Biochemist: The target is bacterial 6-carboxy-5,6,7,8-tetrahydropterin synthase, and the binder a 65-residue minibinder.

Target: MYKLSALQNFSSAHYLNDYNGDCARLHGHNWKVLVEVSAAKLDASGMAVDFKDLNEIAWKVIGKFDHQVINEIEPFKTINPTAENLARYFYEEIKNYLPDNVKMGKIGLWETEKYLVEYCEL

Starting binder: RDFLIEFDSYEAFFDFAEAVQRRLIARGYTNRQANRVFRALLRAYRDNDGRSLSESEIRDALRQV

A model of the two together, with the target as the first chain:
Amino acid sequence: MYKLSALQNFSSAHYLNDYNGDCARLHGHNWKVLVEVSAAKLDASGMAVDFKDLNEIAWKVIGKFDHQVINEIEPFKTINPTAENLARYFYEEIKNYLPDNVKMGKIGLWETEKYLVEYCEL
Amino acid sequence: RDFLIEFDSYEAFFDFAEAVQRRLIARGYTNRQANRVFRALLRAYRDNDGRSLSESEIRDALRQV
Repeated sequence: MYKLSALQNFSSAHYLNDYNGDCARLHGHNWKVLVEVSAAKLDASGMAVDFKDLNEIAWKVIGKFDHQVINEIEPFKTINPTAENLARYFYEEIKNYLPDNVKMGKIGLWETEKYLVEYCEL
Repeated sequence: RDFLIEFDSYEAFFDFAEAVQRRLIARGYTNRQANRVFRALLRAYRDNDGRSLSESEIRDALRQV
């Protein structure tokens, strides 16, 4: 089993609604995303996946949020854009673009440099 | 004349936009009003290729309260 990871960064703002329906102020972050995948086999050139291809797949999903207010992009017009909900969204959407020989592993998401949320399937 | 504020990064821009929000809150504006201003500032900053804001752009954003 091989595990491969790519790091992506994006800059965006978000706000969270509290349970009373009051919105917080917009806050901007430099987000860091770890995209981990796995493969059981290598190709003829000895690669599990080309990292250029992995980066392109990841950015297709993540790049939609770069330089944006996350709350203005579906599904976050209705789902609170918490780090947990973003991590799950990135996981599920990137999984759909992976080639058949590559499986989704996990998403790591840093909202700030100190705090990490990870999402994976059991 | 239109003075420009230049930013080295989106982090510097976010710090500026959040400071504007804090001033609005101190003057009695709501979070929703401050957020409209933040959005307008971000839109202008992005339209300037993530480099700068002019005084007129800041003034126009403040009208969104």

Where is the site?

Structural biologist: Two binder helices meet the target's strands at Ser11–Ala13 and His27–Asn30, its loops around Cys23–Leu26 and His67–Val69, and its helical Glu72. Every structure and binding outcome here is computed, not measured. Each design is compared with the reference, the best so far.

Biochemist: In the binder, first-helix Arg22 grazes target Arg25. Second-helix Asn35 packs against target Arg25 and Leu26 and hydrogen-bonds to the Ala24 and Leu26 backbone. Should I expect R22K with N35Q to change binding?

Structural biologist: Yes, the prediction is far worse, with no reliable placement of the binder. Glutamine may be too long for those backbone bonds, though neither mutation is isolated.

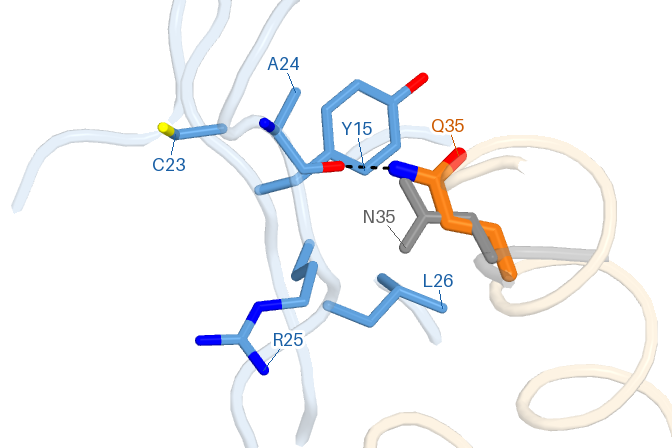
N35Q near target Ala24, Arg25 and Leu26, with the old side chain gray, the new orange and target residues blue. Throughout, dashed lines are the polar contacts of just the one model drawn; the text follows the consensus of the predictions, so the two can differ.

Biochemist: Binder Arg32, on the second helix, just brushes target Cys23. Does predicted binding survive R32L?

Structural biologist: Yes, and it improves, making this the reference. Leu32 has no consistent contact and binder Tyr10 loses its hydrogen bond to target His67, so the contacts don't explain the gain.

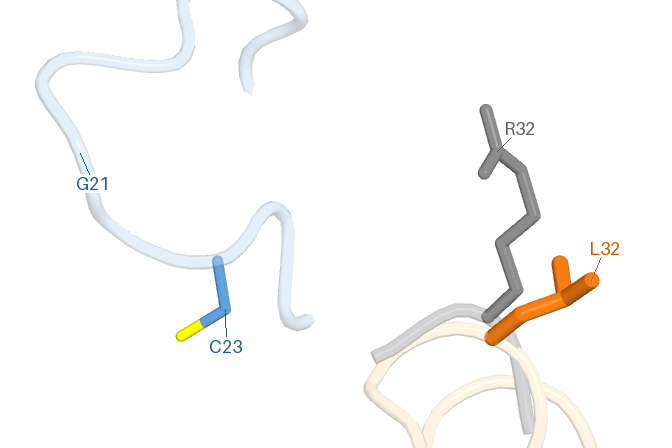
R32L near target Gly21 and Cys23.

Biochemist: First-helix Gln21 and Ile25 both rest against target Arg25. Does Q21T with I25V leave predicted binding unchanged?

Structural biologist: No, it goes up, and both mutations carry forward. Val25 keeps that packing, Thr21 hardly touches, and binder Glu18 gains a hydrogen bond to target His27. Smaller side chains may let the helix settle, although binder Arg22 now sits near the like-charged target Arg25.

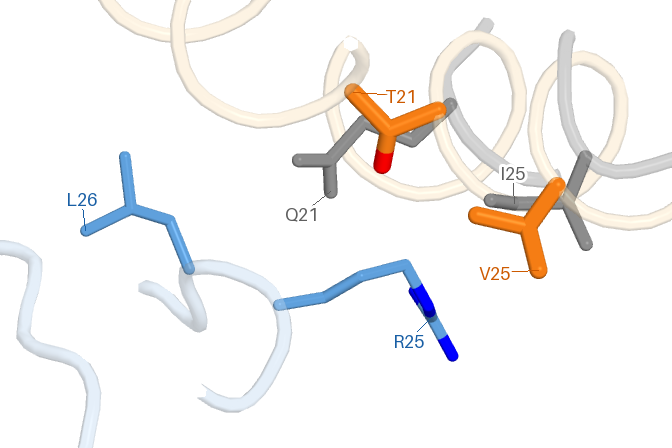
Q21T and I25V near target Arg25 and Leu26.

Biochemist: Binder Glu18 hydrogen-bonds to target His27 and the Gly28 backbone, and binder Arg46 to the His67 backbone. Is E18S with R46F predicted to bind less or more avidly?

Structural biologist: Less avidly. Ser18 only skims the target, and Phe46 packs against His67 without the bond. Serine is probably too short and phenylalanine's ring has no donor, so either could be responsible.

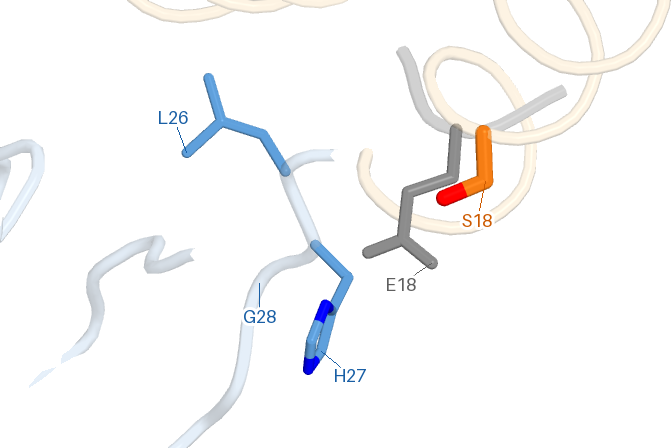
E18S near target Leu26, His27 and Gly28.

Biochemist: I only have budget for predicted improvements. Binder Glu11 hydrogen-bonds to target Asn30, and binder Val25 packs against target Arg25. Does E11K with V25L qualify?

Structural biologist: It doesn't; predicted binding drops. Lys11 touches Asn30 without the bond, and Leu25 nearly loses contact. Those losses apparently outweigh a new salt bridge from binder Glu18 to target Arg25.

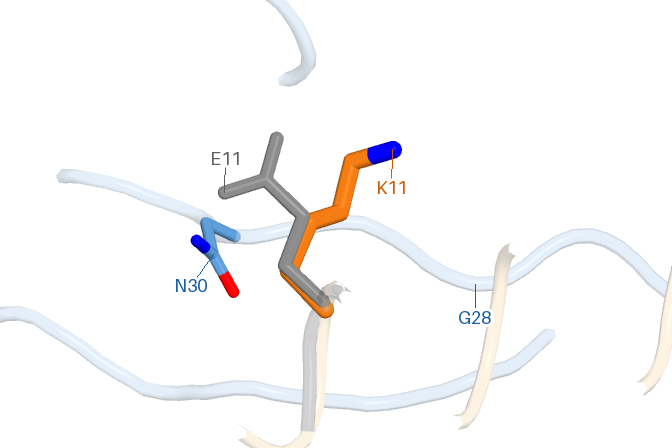
E11K near target Gly28 and Asn30.

Biochemist: Second-helix Phe38 lies against target Ala13 and Leu26. Should I expect F38Q, with E11K at the Asn30 contact, to alter binding?

Structural biologist: Yes, greatly for the worse: no dependable complex is predicted. The previous design also had E11K and suffered less, which suggests that a polar amide suits this hydrophobic patch poorly.

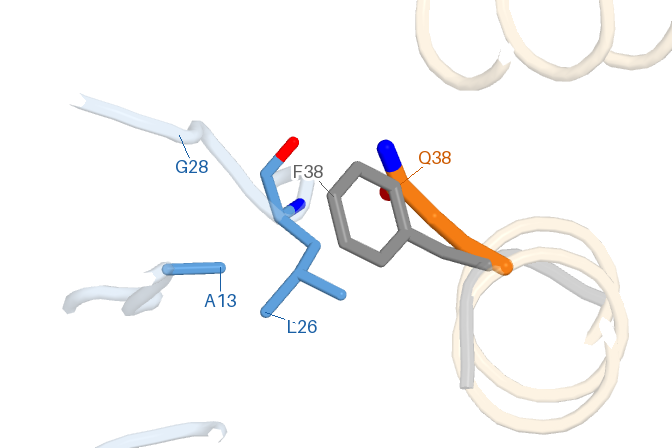
F38Q near target Ala13, Leu26 and Gly28.

Biochemist: Binder Arg22 sits near target Arg25, while second-helix Arg43 has no regular partner. Does predicted binding hold up under R22D with R43Y?

Structural biologist: Yes, and it improves, giving a new reference. Asp22 turns likely repulsion into a salt bridge with target Arg25. Tyr43 packs against target Gln68 and Glu72 and hydrogen-bonds to Glu72 and the Val69 backbone. Either could drive the gain. Binder Arg46 also picks up a bond to target Gln68, while binder Glu11 loses its bond to Asn30.

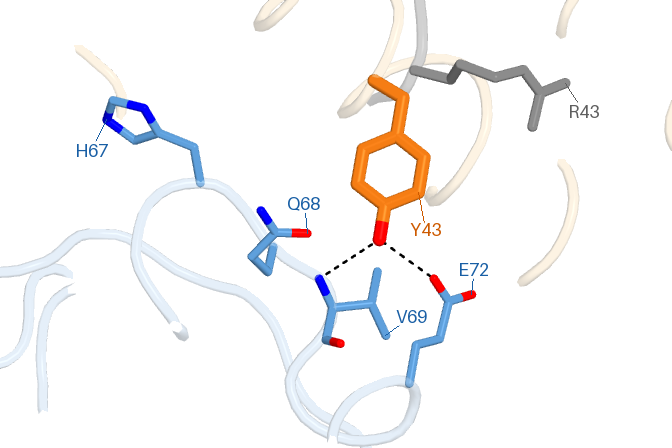
R43Y near target Gln68, Val69 and Glu72.

Biochemist: Binder Arg59, on the third helix, makes no lasting contact. Does R59E leave predicted binding unchanged?

Structural biologist: Yes, essentially, so the reference stays. Glu59 is also clear of the target, where charge presumably matters little.

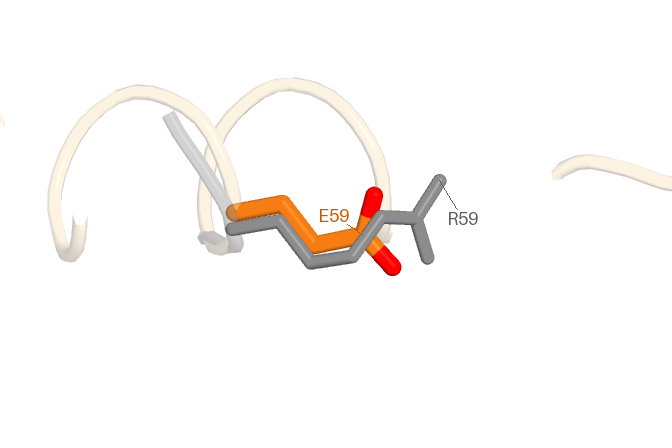
R59E, with no target residue close enough to draw.

Biochemist: Binder Glu11 now only grazes target Asn30. Second-helix Asn31 hydrogen-bonds to the target's Cys23 backbone and packs against Ala24 and Arg25. Is E11Q with N31D expected to bind less or more avidly?

Structural biologist: Less avidly. Gln11 bonds to Asn30, but Asp31 keeps only Arg25, and binder Glu18 loses its bond to target Gly28. Aspartate lacks asparagine's hydrogen-bond donor, a plausible but unisolated cause.

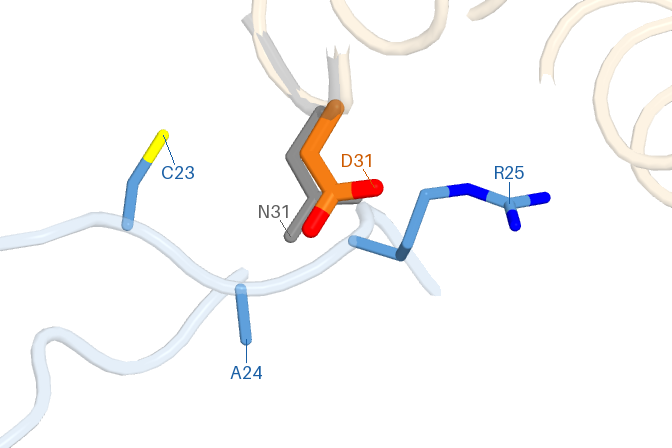
N31D near target Cys23, Ala24 and Arg25.

Biochemist: Binder Val25 meets target Arg25, and binder Phe38 spans target Ala13 and Leu26. Does V25A with F38L earn a place in my budget?

Structural biologist: No, predicted binding falls sharply. Ala25 scarcely reaches its partner, Leu38 holds only Leu26, and binder Phe14 shifts toward target Ala13, away from Ser11 and His29. Both replacements are hydrophobic, but probably too small.

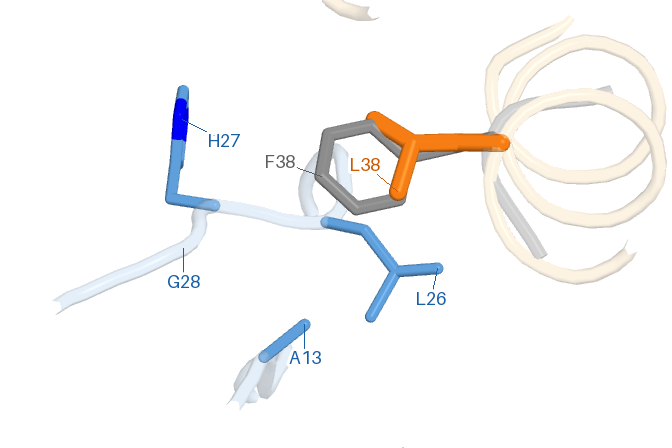
F38L near target Ala13 and Leu26.

Biochemist: Second-helix Leu42 packs against target Gln68. Should I expect L42A to leave binding intact?

Structural biologist: No, the prediction is much worse. Ala42 makes no stable contact. A methyl group likely leaves a gap, and this single mutation shows how much one modest-looking contact can matter.

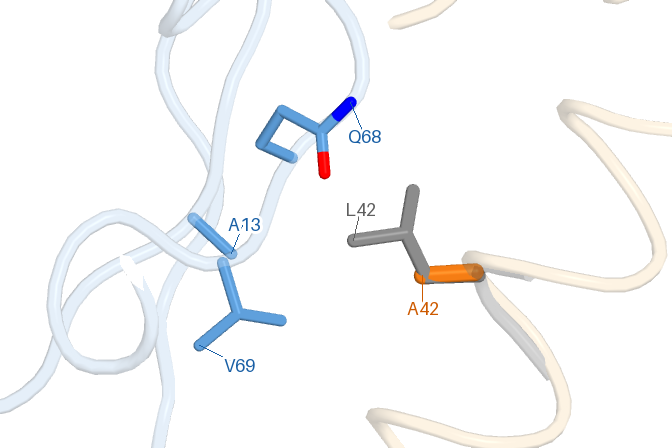
L42A near target Ala13, Gln68 and Val69.

Biochemist: Binder Asn31 grips the target's Cys23 backbone, and Phe38 covers target Ala13 and Leu26. Does modelled binding survive N31K with F38V?

Structural biologist: No, it weakens greatly. Lys31 retains only target Arg25, Val38 only Leu26, and binder Phe14 again shifts toward Ala13. That recurring shift suggests Phe38 helps position its aromatic neighbor, though the lost backbone bond may also count.

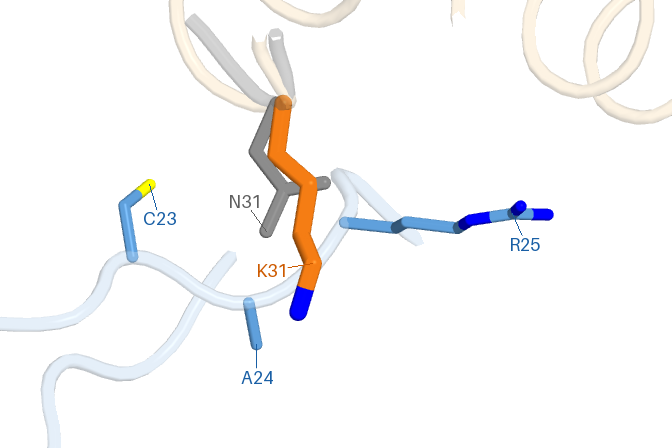
N31K near target Cys23, Ala24 and Arg25.

Biochemist: Leu4, on the binder's first strand, has no steady partner on the target. Does L4E leave predicted binding unchanged?

Structural biologist: Yes, about the same, and the reference stands. Glu4 finds no partner either, which probably explains the tolerance.

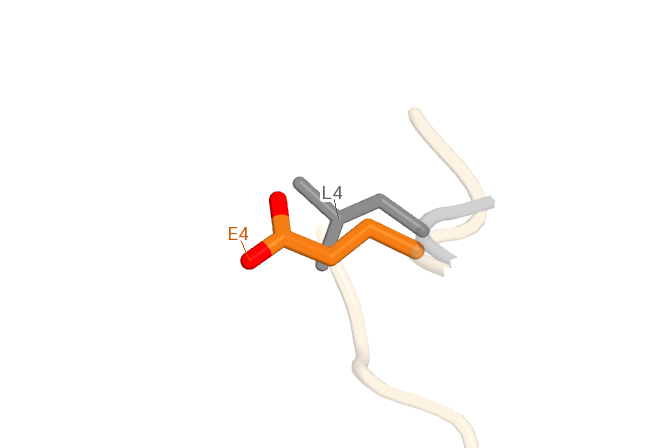
L4E, with no target residue near enough to show.

Biochemist: First-helix Tyr10 packs against target Ser11 and His67. Is Y10L predicted to bind less or more avidly?

Structural biologist: Far less avidly. Leu10 touches the same residues, so the contacts alone don't explain it. Perhaps a broad aromatic ring covers this surface better than a branched chain.

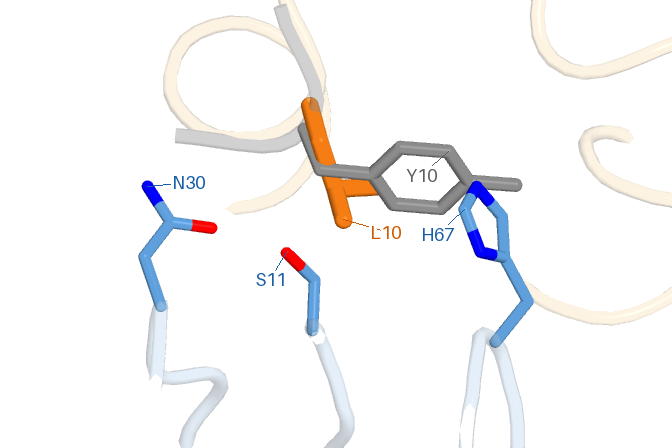
Y10L near target Ser11, Asn30 and His67.

Biochemist: Binder Asn35 bonds to the backbone of target Ala24 and Leu26. Would N35F make my budget?

Structural biologist: It wouldn't; predicted binding is far worse, with no trustworthy pose. Phenylalanine cannot make those side-chain hydrogen bonds and probably crowds the loop.

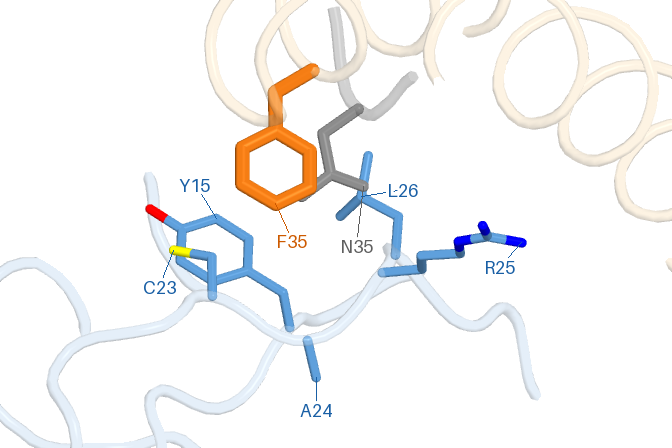
N35F near target Ala24, Arg25 and Leu26.

Biochemist: Should I expect N35W, at that same backbone contact, to change binding?

Structural biologist: Yes, again much for the worse, and the modelled placement is uncertain. Tryptophan has a donor, but like glutamine and phenylalanine it is larger than asparagine. The loop seems to need a short amide.

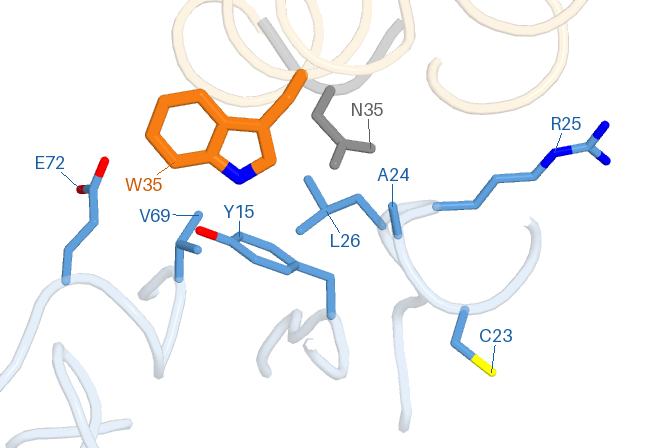
N35W near target Ala24, Arg25 and Leu26.

Biochemist: Binder Tyr10 contacts target Ser11 and His67, and binder Glu18 bonds to target His27 and Gly28. Does predicted binding withstand Y10L with E18I?

Structural biologist: No, it weakens severely. Leu10 keeps only Ser11, and nonpolar Ile18 loses both bonds. Y10L alone already fares badly, so the cost of E18I is unclear.

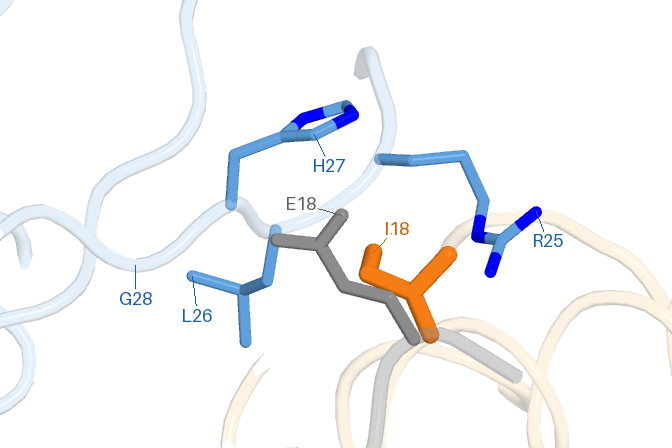
E18I near target His27 and Gly28.

Biochemist: Binder Arg39 packs against target Val69 and forms a salt bridge with Glu72, while binder Leu42 meets target Gln68. Does R39K with L42I leave predicted binding unchanged?

Structural biologist: No, it goes far down. Lys39 preserves its contacts, but Ile42 loses Gln68, as does binder Tyr43, and binder Glu18 loses its bond to target Gly28. Isoleucine's branching near the backbone may fit poorly, though lysine isn't cleared.

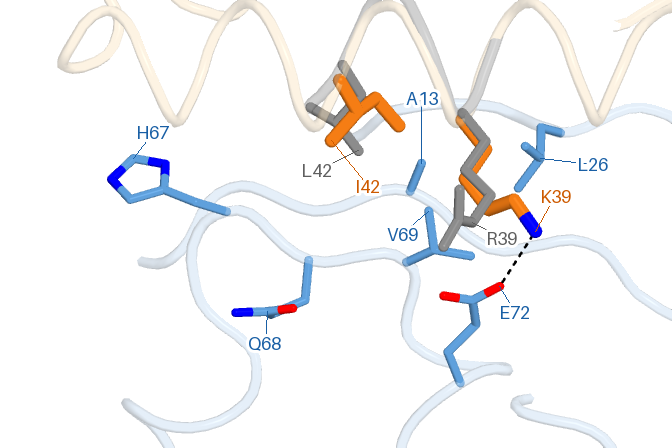
R39K and L42I near target Gln68, Val69 and Glu72.

Biochemist: Which design comes out best?

Structural biologist: The one carrying Q21T, R22D, I25V, R32L and R43Y. It is predicted to bind far better than the start, with a confidently modelled interface.

Final binder: RDFLIEFDSYEAFFDFAEAVTDRLVARGYTNLQANRVFRALLYAYRDNDGRSLSESEIRDALRQV

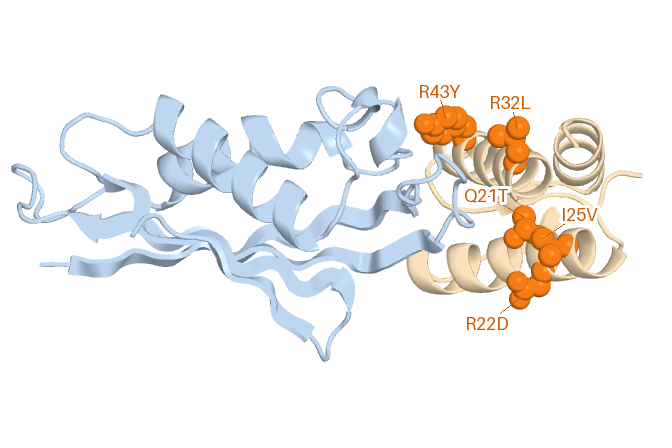
The final complex, with the target pale blue, the binder pale orange and side chains that differ from the start as orange spheres.

Biochemist: What does this target want from a binder?

Structural biologist: The predictions favor an aromatic and hydrophobic core: binder Tyr10 against target Ser11 and His67, Phe38 over Ala13 and Leu26, and Leu42 against Gln68. Binder Phe14, never mutated, covers the target's strands.

They also favor precise polar contacts. Short amides at binder positions 31 and 35 bond to the target's Cys23–Leu26 backbone, and binder Glu18 reaches His27 and Gly28. Target Arg25 suits compact Thr21 and Val25 plus acidic Asp22, while the target's His67–Glu72 stretch suits Arg39, Tyr43 and Arg46.

The evidence is clearest at binder positions 10, 35 and 42, where single mutations were tested; other preferences rest on combined mutations or modelled contacts. The predictions disfavor shrinking the core, enlarging Asn35 or removing backbone hydrogen bonds, and even conservative swaps can be costly. Binder positions 4 and 59, away from the interface, tolerate glutamate but gain nothing from it.